# Designing a minibinder against an Arc family protein

A lone tyrosine stands among the leucines and charged side chains of a long helical stretch in our target, an Arc family DNA-binding protein from an unclassified Hydrogenophaga. The starting binder has 93 residues and lays two helices along that stretch. The structures and binding outcomes here are all predictions, with no affinity measurements behind them.

Target sequence: MARTDPTIYMRIPEELKEALDTAAAKNKRSLTAEVVDRLEQSFVVRADPPAQGAPTTVVAMLTALEQQLADRHKDETLHRLQYVRQGLATQEALQRDRVERERARLESMEADAEAAEDRGEMESARRLQAKVREERKWLREMESDLERVRLEHLEARERLDAFTHIPATRRRRVTLENPDK

Starting binder: SAMVALGEGLMASTAALIQDLQKHIENLEMLIAGTKAENKAKPSDELRALIADFKSRLARTQKIKAGSIDNYNELAKGVALFEKIDKQIADDN

Predicted structure:
């Protein structure tokens, strides 16, 4: 805080002053430094300084701050869309691999059941066929879950594409309608 | 965690701006009410335009805050999704 800085005189609730004193002590700095830091953070989180010679009116400051918050919100939204889409893509890939492995396992179990039946091992064949029926039921559940994840991933892709301006090939499918979403 | 900290900072900054705009609007509205109560000249079109401008900024800032809250909640769902993926990998072991 420079000696030529303006001074502000204000009344604050005692509880707020105590909280600020506690925070200043925790951060190992003066009460004035703590207040200035919190005020600066309240106006700008990732802002560049205003251009030299820019208007100093309240309206000009509100406009600059509002633009910085809007820009930061855009970045936050992009990062969220990318993060969620990546997670769904990973989940889809893993579920697809699990389905493929289970299909292969089921085919092997079916072959074993046929082999036991061909050898006349009827009790063993019956046990294997019961297990095959349970595994088919499980595979159908896994395939249904894969389809659900595929649709969620597609939706996440579409949201990301819409936010980042649709590629030319997708632009032909979304003509000149007003964005509802 | 860097994305969570960024989101918390944005929510705090929007809340602070909302509070400042509300205070400015209240002060201007009290000025208009005081002028009217003293039977003075009507408030200027410039003062009414300023109030309308600040109310418009308040609405836009509230929308940004709501959007940032939505982003924070959706990021939390994304974190839970990756935790579920990790569990699925462990269960496949």
């Amino acid at each position: 805080m420079a000696r030529t800085d303006p001074t502000i005189y204000m009344r604050i609730p005692e509880e707020l002053k105590e909280a600020l004193d506690t925070a200043a002590a925790k951060n190992k700095r003066s009460l004035t430094a703590e207040v200035v830091d919190r005020l600066e953070q309240s106006f700008v989180v990732r802002a560049d300084p205003p251009a030299q010679g820019a208007p100093t009116t309240v309206v000009a400051m509100l406009t600059a701050l509002e633009q910085q918050l809007a820009d930061r919100h855009k970045d936050e939204t992009l990062h969220r869309l990318q993060y969620v889409r990546q997670g769904l893509a990973t989940q889809e890939a893993l579920q697809r691999d699990r389905v493929e492995r289970e299909r292969a396992r089921l085919e092997s179990m079916e072959a074993d059941a046929e082999a036991a039946e061909d050898r006349g091992e009827m009790e063993s064949a019956r046990r294997l066929q019961a297990k095959v029926r349970e595994e088919r039921k499980w595979l159908r559940e896994m395939e249904s879950d894969l389809e659900r994840v595929r649709l969620e991933h597609l939706e996440a892709r579409e949201r990301l594409d819409a936010f980042t301006h649709i590629p030319a090939t997708r632009r032909r499918r979304v003509t000149l309608e007003n964005p509802d979403k | 965690s860097a994305m969570v900290a960024l989101g918390e900072g944005l929510m705090a900054s929007t809340a602070a701006l909302i509070q400042d705009l509300q205070k400015h609007i209240e002060n201007l509205e009290m000025l208009i009410a005081g002028t009217k109560a003293e039977n003075k000249a009507k408030p200027s079109d410039e003062l009414r335009a300023l109030i309308a401008d600040f109310k418009s900024r308040l609405a836009r800032t509230q929308k940004i805050k709501a959007g940032s809250i939505d982003n924070y909640n959706e990021l939390a769902k994304g974190v839970a999704l990756f935790e579920k993926i990790d569990k699925q990998i462990a269960d496949d072991n």

Each variant is built on the best design so far and compared with it. Substitutions are always in the binder.

## 1. Positions 13, 57, 74 and 79

With lysine in place of Ser13, aspartate in place of Arg57, isoleucine in place of Glu74 and arginine in place of Val79, the modelled interaction gets much weaker. No reliable pose emerges. Arg57 normally hydrogen-bonds to the target's Thr63 and forms a salt bridge with its Glu66. Aspartate could repel that glutamate, though any of the four substitutions may contribute.

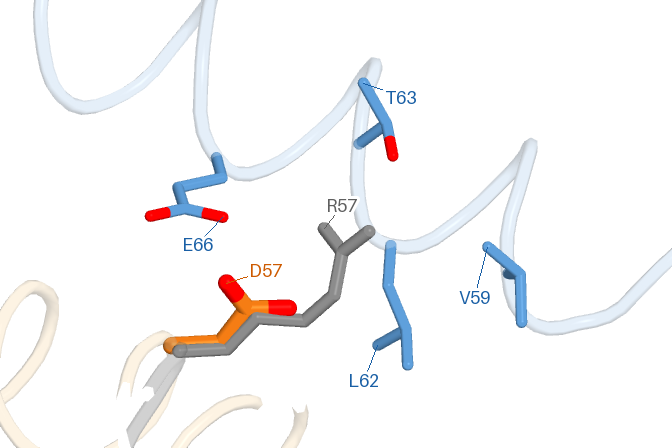
Aspartate in place of Arg57, overlaid on the earlier pose near target Leu62, Thr63 and Glu66, with the old side chain gray, the new one orange and target residues blue. These views use one predicted model apiece and draw its polar contacts as dashes; the text follows the consensus of the predictions, so the two can differ.

## 2. Position 23

Arginine in place of Lys23 leaves predicted binding about the same. The lysine, on the first helix, has no stable partner. Arginine forms a salt bridge with the target's Asp37 but also approaches its Arg29, so attraction and repulsion may cancel. Lys23 stays.

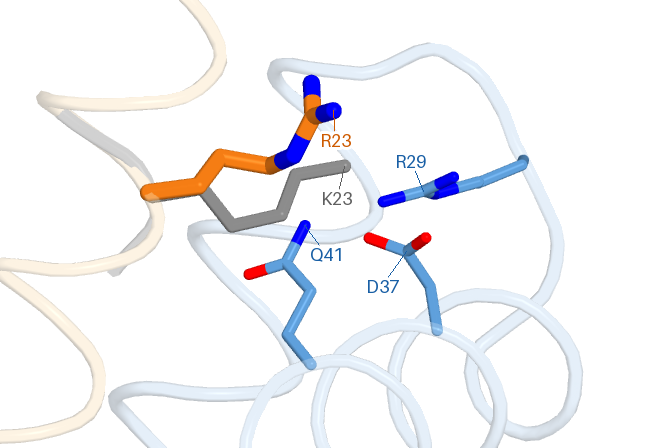
Arginine in place of Lys23, near target Arg29, Asp37 and Gln41.

## 3. Position 71

Histidine in place of Asn71 is expected to hurt badly, and the complex cannot be modelled with confidence. From the second helix, the asparagine hydrogen-bonds to the target's Glu76, Thr77 and Arg80. Its compact amide both donates and accepts hydrogen bonds, in a geometry that a bulkier ring probably cannot reproduce.

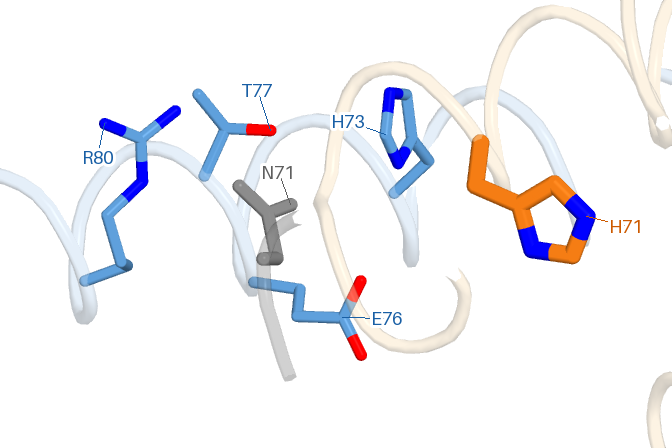
Histidine in place of Asn71, overlaid on the earlier pose near target Glu76, Thr77 and Arg80.

## 4. Position 68

For leucine in place of Ser68, the predicted effect is strongly positive. A hydrogen bond to the target's Glu76 gives way to packing against its His73, and the binder shifts. On the first helix, Leu6 now meets the target's Tyr83, and Met3 gains a backbone hydrogen bond to that tyrosine and touches the target's Gln86. Binder Leu10 and Leu17 give up some earlier contacts.

The benefit may owe more to this repositioning than to leucine's own contact. This becomes the best design so far.

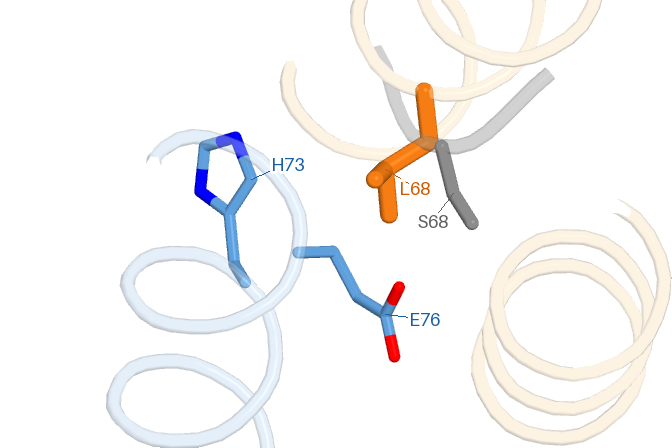
Leucine in place of Ser68, beside target His73 and Glu76.

## 5. Positions 10, 20, 68 and 75

Glutamate in place of Leu10, tyrosine in place of Asp20, proline in place of Leu68 and lysine in place of Leu75 make the modelled interaction far weaker. There is no trustworthy pose to inspect. Both Leu10 and Leu75 normally pack against the target's Tyr83, and Asp20 pairs with its Arg72. Proline also tends to disrupt a helix, so there are several plausible causes.

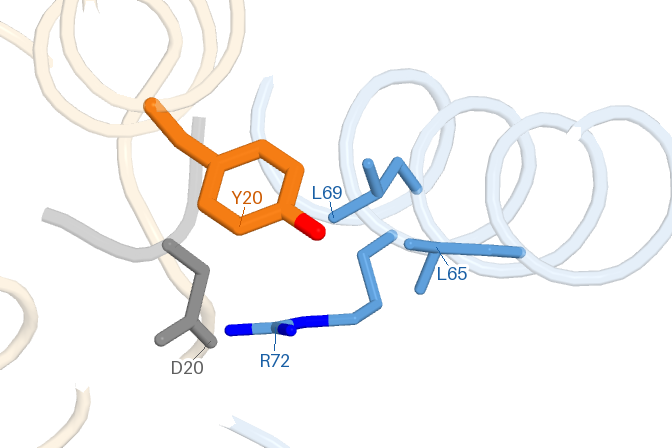
Tyrosine in place of Asp20, overlaid on the earlier pose near target Leu65, Leu69 and Arg72.

## 6. Positions 6, 10, 16 and 54

Phenylalanine in place of Leu6, glutamate in place of Leu10, glycine in place of Ala16 and tyrosine in place of Phe54 have little net predicted effect. Phe6 still rests on the target's Tyr83, and Tyr54 keeps the target's Leu62 while losing its Val58. Glu10 gives up the target's Tyr83 and hydrogen-bonds to its His79, but lies near its like-charged Glu76.

Glutamate is thus tolerable here, and is unlikely to explain variant 5 alone. None of these substitutions is kept.

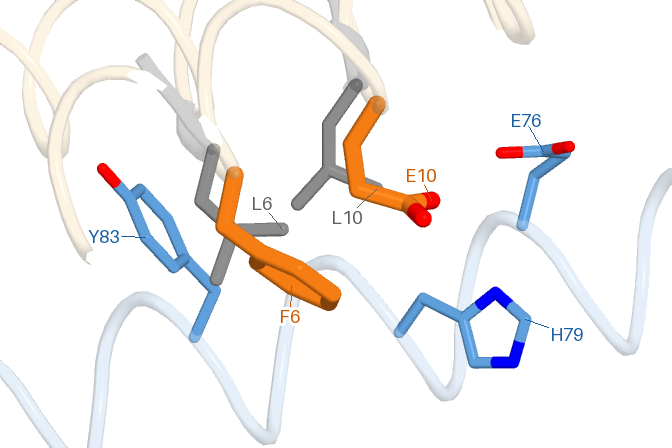
Glutamate in place of Leu10 and phenylalanine in place of Leu6, with target Glu76, His79 and Tyr83.

## 7. Positions 30, 57, 74 and 92

The combination of arginine in place of Met30, asparagine in place of Arg57, aspartate in place of Glu74 and proline in place of Asp92 is expected to hurt greatly. Asn57 reaches the backbone of the target's Leu62, but the salt bridge to its Glu66 and hydrogen bond to its Thr63 disappear. Binder His24 also loses that glutamate.

Asp74 gains a salt bridge with the target's Arg80, while positions 30 and 92 make no stable contact. The shorter side chain at 57 is a suspect, though it is not tested alone.

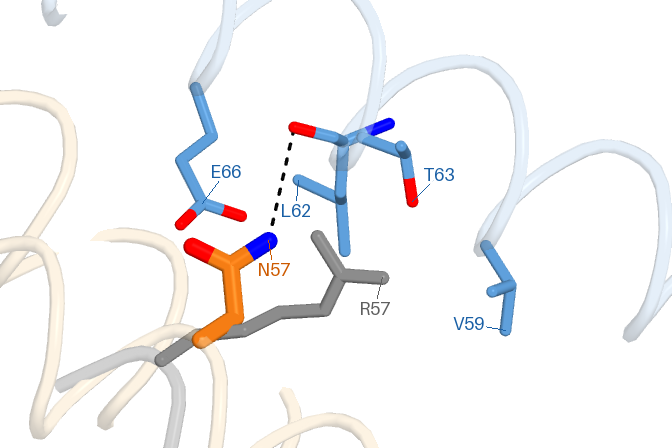
Asparagine in place of Arg57, near target Leu62, Thr63 and Glu66.

## 8. Positions 10, 30, 68 and 71

With aspartate in place of Leu10, leucine in place of Met30, serine in place of Leu68 and aspartate in place of Asn71, the predicted effect is strongly negative. No dependable pose results. The substitutions remove leucines that pack on the target's His73, His79 and Tyr83, and add two negative charges in the region of its Glu76. Their separate effects cannot be resolved.

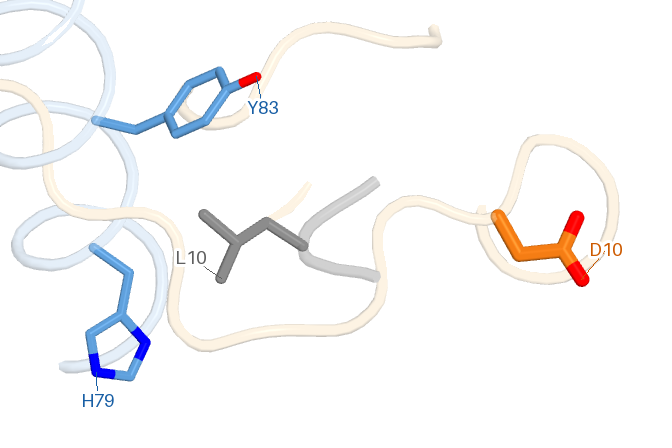
Aspartate in place of Leu10, overlaid on the earlier pose near target His79 and Tyr83.

## 9. Positions 6, 27, 82 and 85

The modelled interaction gets weaker with alanine in place of Leu6, aspartate in place of Asn27, tyrosine in place of Phe82 and serine in place of Ile85. Ala6 only grazes the target's Tyr83, and Ser85 loses isoleucine's packing on its Thr90 and Gln91. Tyr82 gains a hydrogen bond to the backbone of the target's Gly87 but leaves its Gln86 and Thr90. Position 27 stays out of contact. Reduced nonpolar packing is the likely cost.

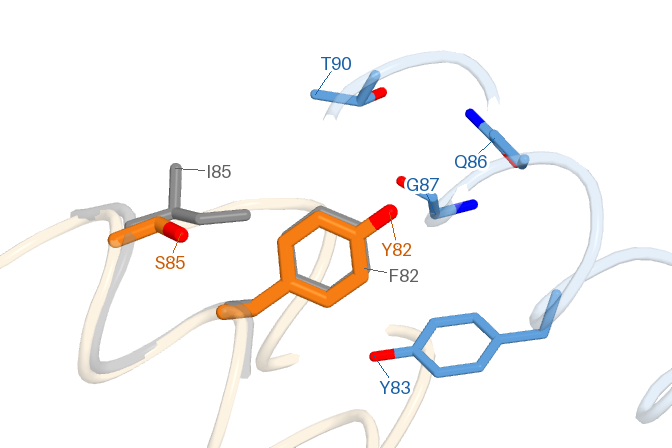
Tyrosine in place of Phe82 and serine in place of Ile85, with target Tyr83, Gln86, Gly87 and Thr90.

## 10. Positions 10, 47, 64 and 68

Tyrosine in place of Leu10, asparagine in place of Leu47, leucine in place of Ile64 and serine in place of Leu68 are together expected to help. Tyr10 keeps the target's His79 and Tyr83 as partners, offering their rings a broader surface. Leu64 adds the target's Ala70 to the existing contact with its His73, while position 47 has no stable partner. Binder Asn71 and Ile89 gain packing on the target's Thr77 and Leu94, respectively.

The restored Ser68 only brushes the target's His73, so leucine is dispensable in this setting. No single substitution can take the credit, and all four carry forward as the best design so far.

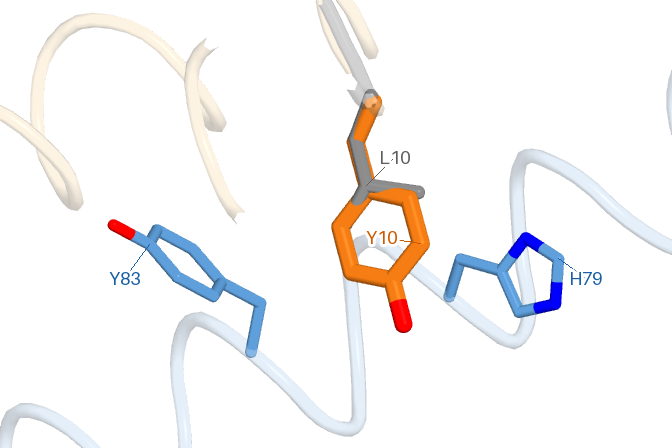
Tyrosine in place of Leu10, beside target His79 and Tyr83.

## 11. Positions 3, 6, 17 and 68

Predicted binding holds steady with phenylalanine in place of Met3, tyrosine in place of Leu6, glutamate in place of Leu17 and glycine in place of Ser68. Phe3 retains the hydrogen bond to the target's Tyr83, which needs only its backbone, while Tyr6 makes little contact there. Glu17 hydrogen-bonds to the target's His73 but approaches its Glu76, perhaps offsetting the gain. Position 68 remains marginal, and the set is not adopted.

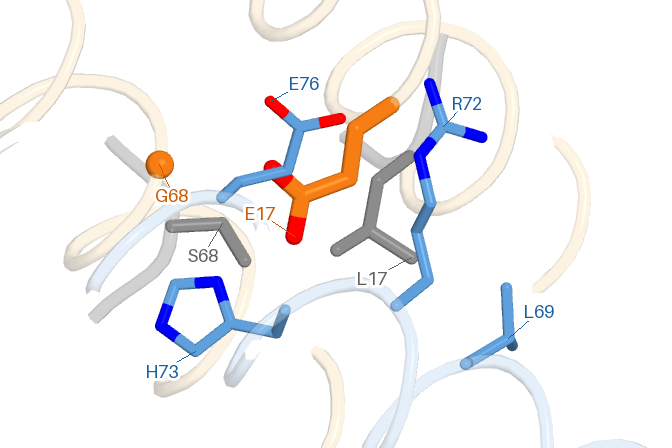
Glutamate in place of Leu17 and glycine in place of Ser68, near target Arg72, His73 and Glu76.

## 12. Position 13

Alanine in place of Ser13 is predicted to be neutral. Both small side chains merely skim the target's Glu76. Binder Thr14 loses its hydrogen bond to that glutamate and Ile89 leaves the target's Leu94, at no apparent cost. Serine remains.

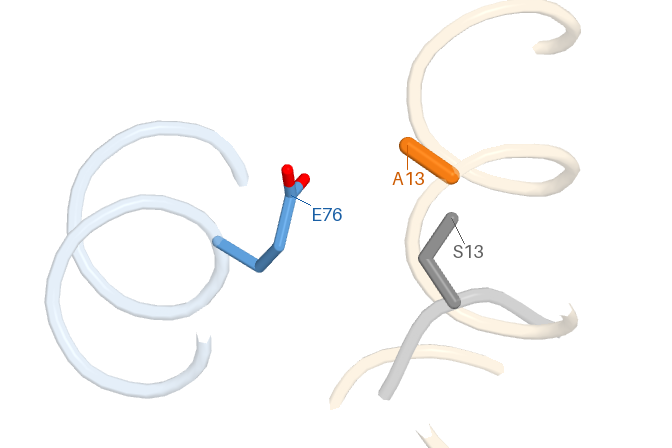
Alanine in place of Ser13, near target Glu76.

## 13. Positions 4, 10, 88 and 92

Threonine in place of Val4, lysine in place of Tyr10, methionine in place of Gln88 and glutamate in place of Asp92 leave the modelled interaction much as it is. Lys10 keeps the target's His79 but loses its Tyr83, which position 4 hardly reaches. Met88 and Glu92 both add contacts with the target's Arg98. Gains at one end may balance losses at the other, and nothing carries forward.

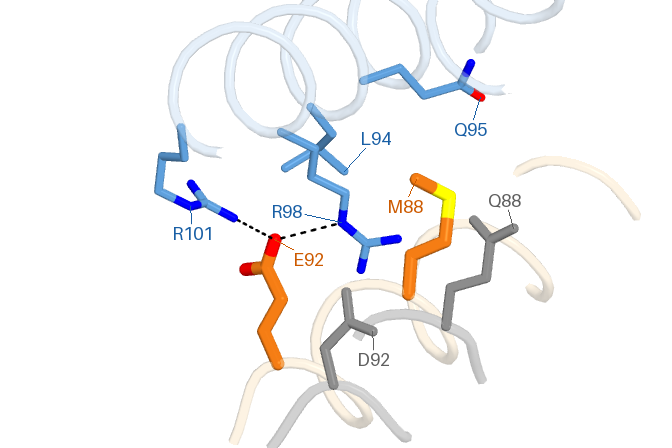
Methionine in place of Gln88 and glutamate in place of Asp92, with target Leu94, Arg98 and Arg101.

## 14. Position 79

Glycine in place of Val79 makes no clear difference to predicted binding. Valine's packing on the target's Tyr83 almost vanishes, but several other binder residues surround that ring and probably suffice. Valine is retained.

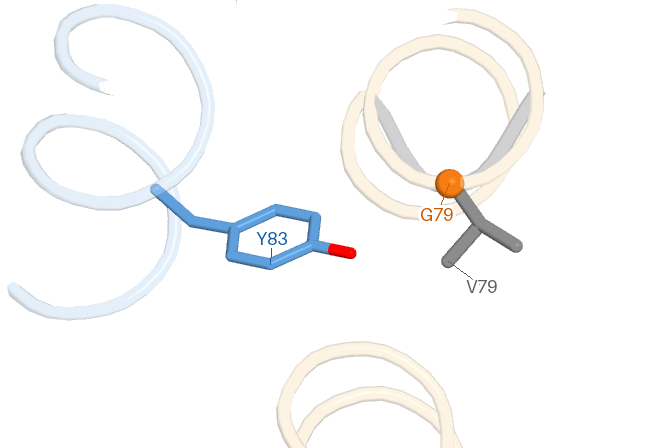
Glycine in place of Val79, beside target Tyr83.

## 15. Positions 6, 17, 28 and 75

For phenylalanine in place of Leu6, lysine in place of Leu17, phenylalanine in place of Leu28 and lysine in place of Leu75, the predicted effect is negative. Both phenylalanines keep their partners. Lys17 trades packing on the target's Arg72 and His73 for a salt bridge with its Glu76.

The pose shifts: binder Lys75 and Tyr10 lose the target's Tyr83, and Asp20 loses its salt bridge to the target's Arg72. Binder Ser68 and Asn71 again hydrogen-bond to the target's Glu76, as in the starting design. These new polar contacts apparently fail to repay the losses.

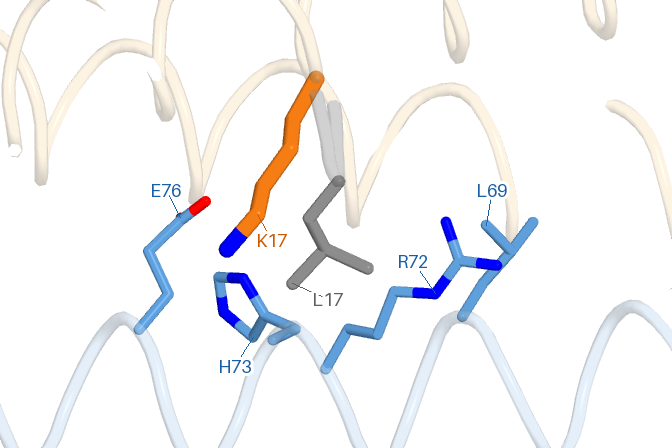
Lysine in place of Leu17, near target Arg72, His73 and Glu76.

## 16. Position 92

With glutamate in place of Asp92, the modelled interaction is essentially unchanged. The salt bridge at the binder's tip moves from the target's Arg101 to its Arg98. Either acid seems able to find a partner, and aspartate stays.

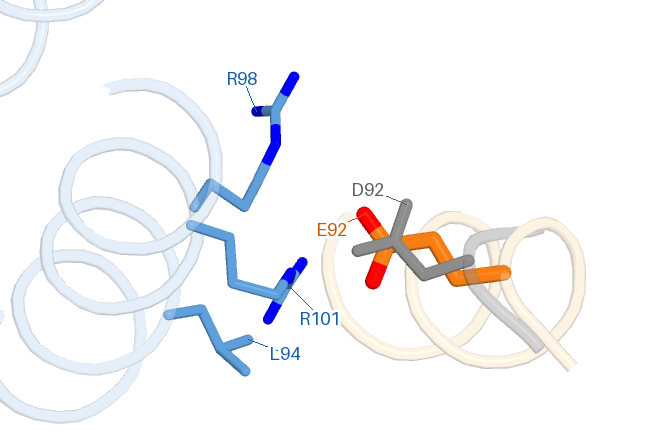
Glutamate in place of Asp92, with target Arg98 and Arg101.

## 17. Position 57

Phenylalanine in place of Arg57 is expected neither to help nor to hurt. Arginine's salt bridge and hydrogen bond go, and binder His24 loses the target's Glu66. However, the ring packs across the target's Val59, Leu62, Thr63 and Glu66. Given variants 1 and 7, a side chain large enough to cover this patch may matter more than positive charge. Arginine is kept.

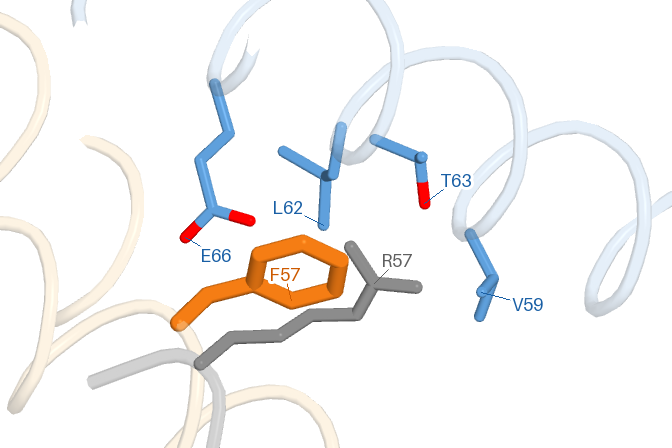
Phenylalanine in place of Arg57, against target Val59, Leu62, Thr63 and Glu66.

## What this target wants from a binder

The best design overall is variant 10, with a confidently modelled interface and much stronger predicted binding than the start. It differs from the starting binder only by Tyr10, Asn47 and Leu64.

Final binder: SAMVALGEGYMASTAALIQDLQKHIENLEMLIAGTKAENKAKPSDENRALIADFKSRLARTQKLKAGSIDNYNELAKGVALFEKIDKQIADDN

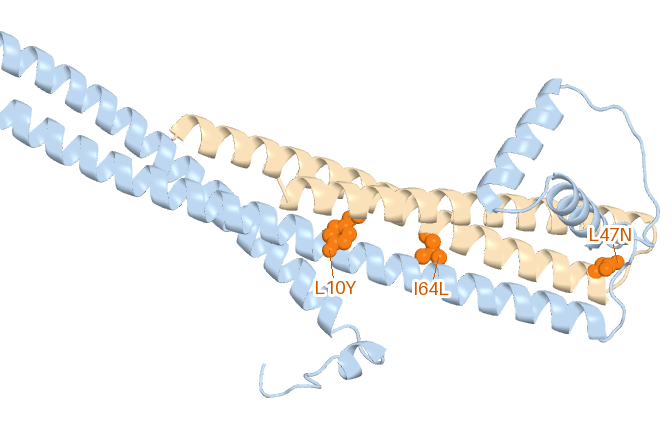
The final complex, with the target pale blue, the binder pale orange and side chains that differ from the start as orange spheres.

The predictions favor nonpolar or aromatic packing around the target's Tyr83, supplied by binder Met3, Leu6, Tyr10, Leu75 and Phe82, although individual contacts such as Val79's can be spared. Binder Leu64 covers the target's Ala70 and His73, and Leu81 and Ile85 extend the packing to its Gly87, Thr90 and Gln91. At the other end, binder Leu28, Leu31 and Phe54 gather around the target's Leu62.

Among the polar contacts, the clearest predicted preference is for keeping Asn71, facing the target's Thr77 and Arg80. Position 57 appears to suit a large side chain, either arginine or phenylalanine, and position 92 takes either acid. Binder Asp20 and Arg60 complement the target's Arg72 and Glu66, though neither is tested alone. The best choice at 68 depends on its surroundings.

The predictions argue against histidine at 71. More tentatively, because the evidence comes from combined substitutions, they disfavor short polar residues at 57, lysine at 75, shrinking positions 6 and 85 together, and proline within the binding helix. An added salt bridge alone is no assurance of stronger predicted binding.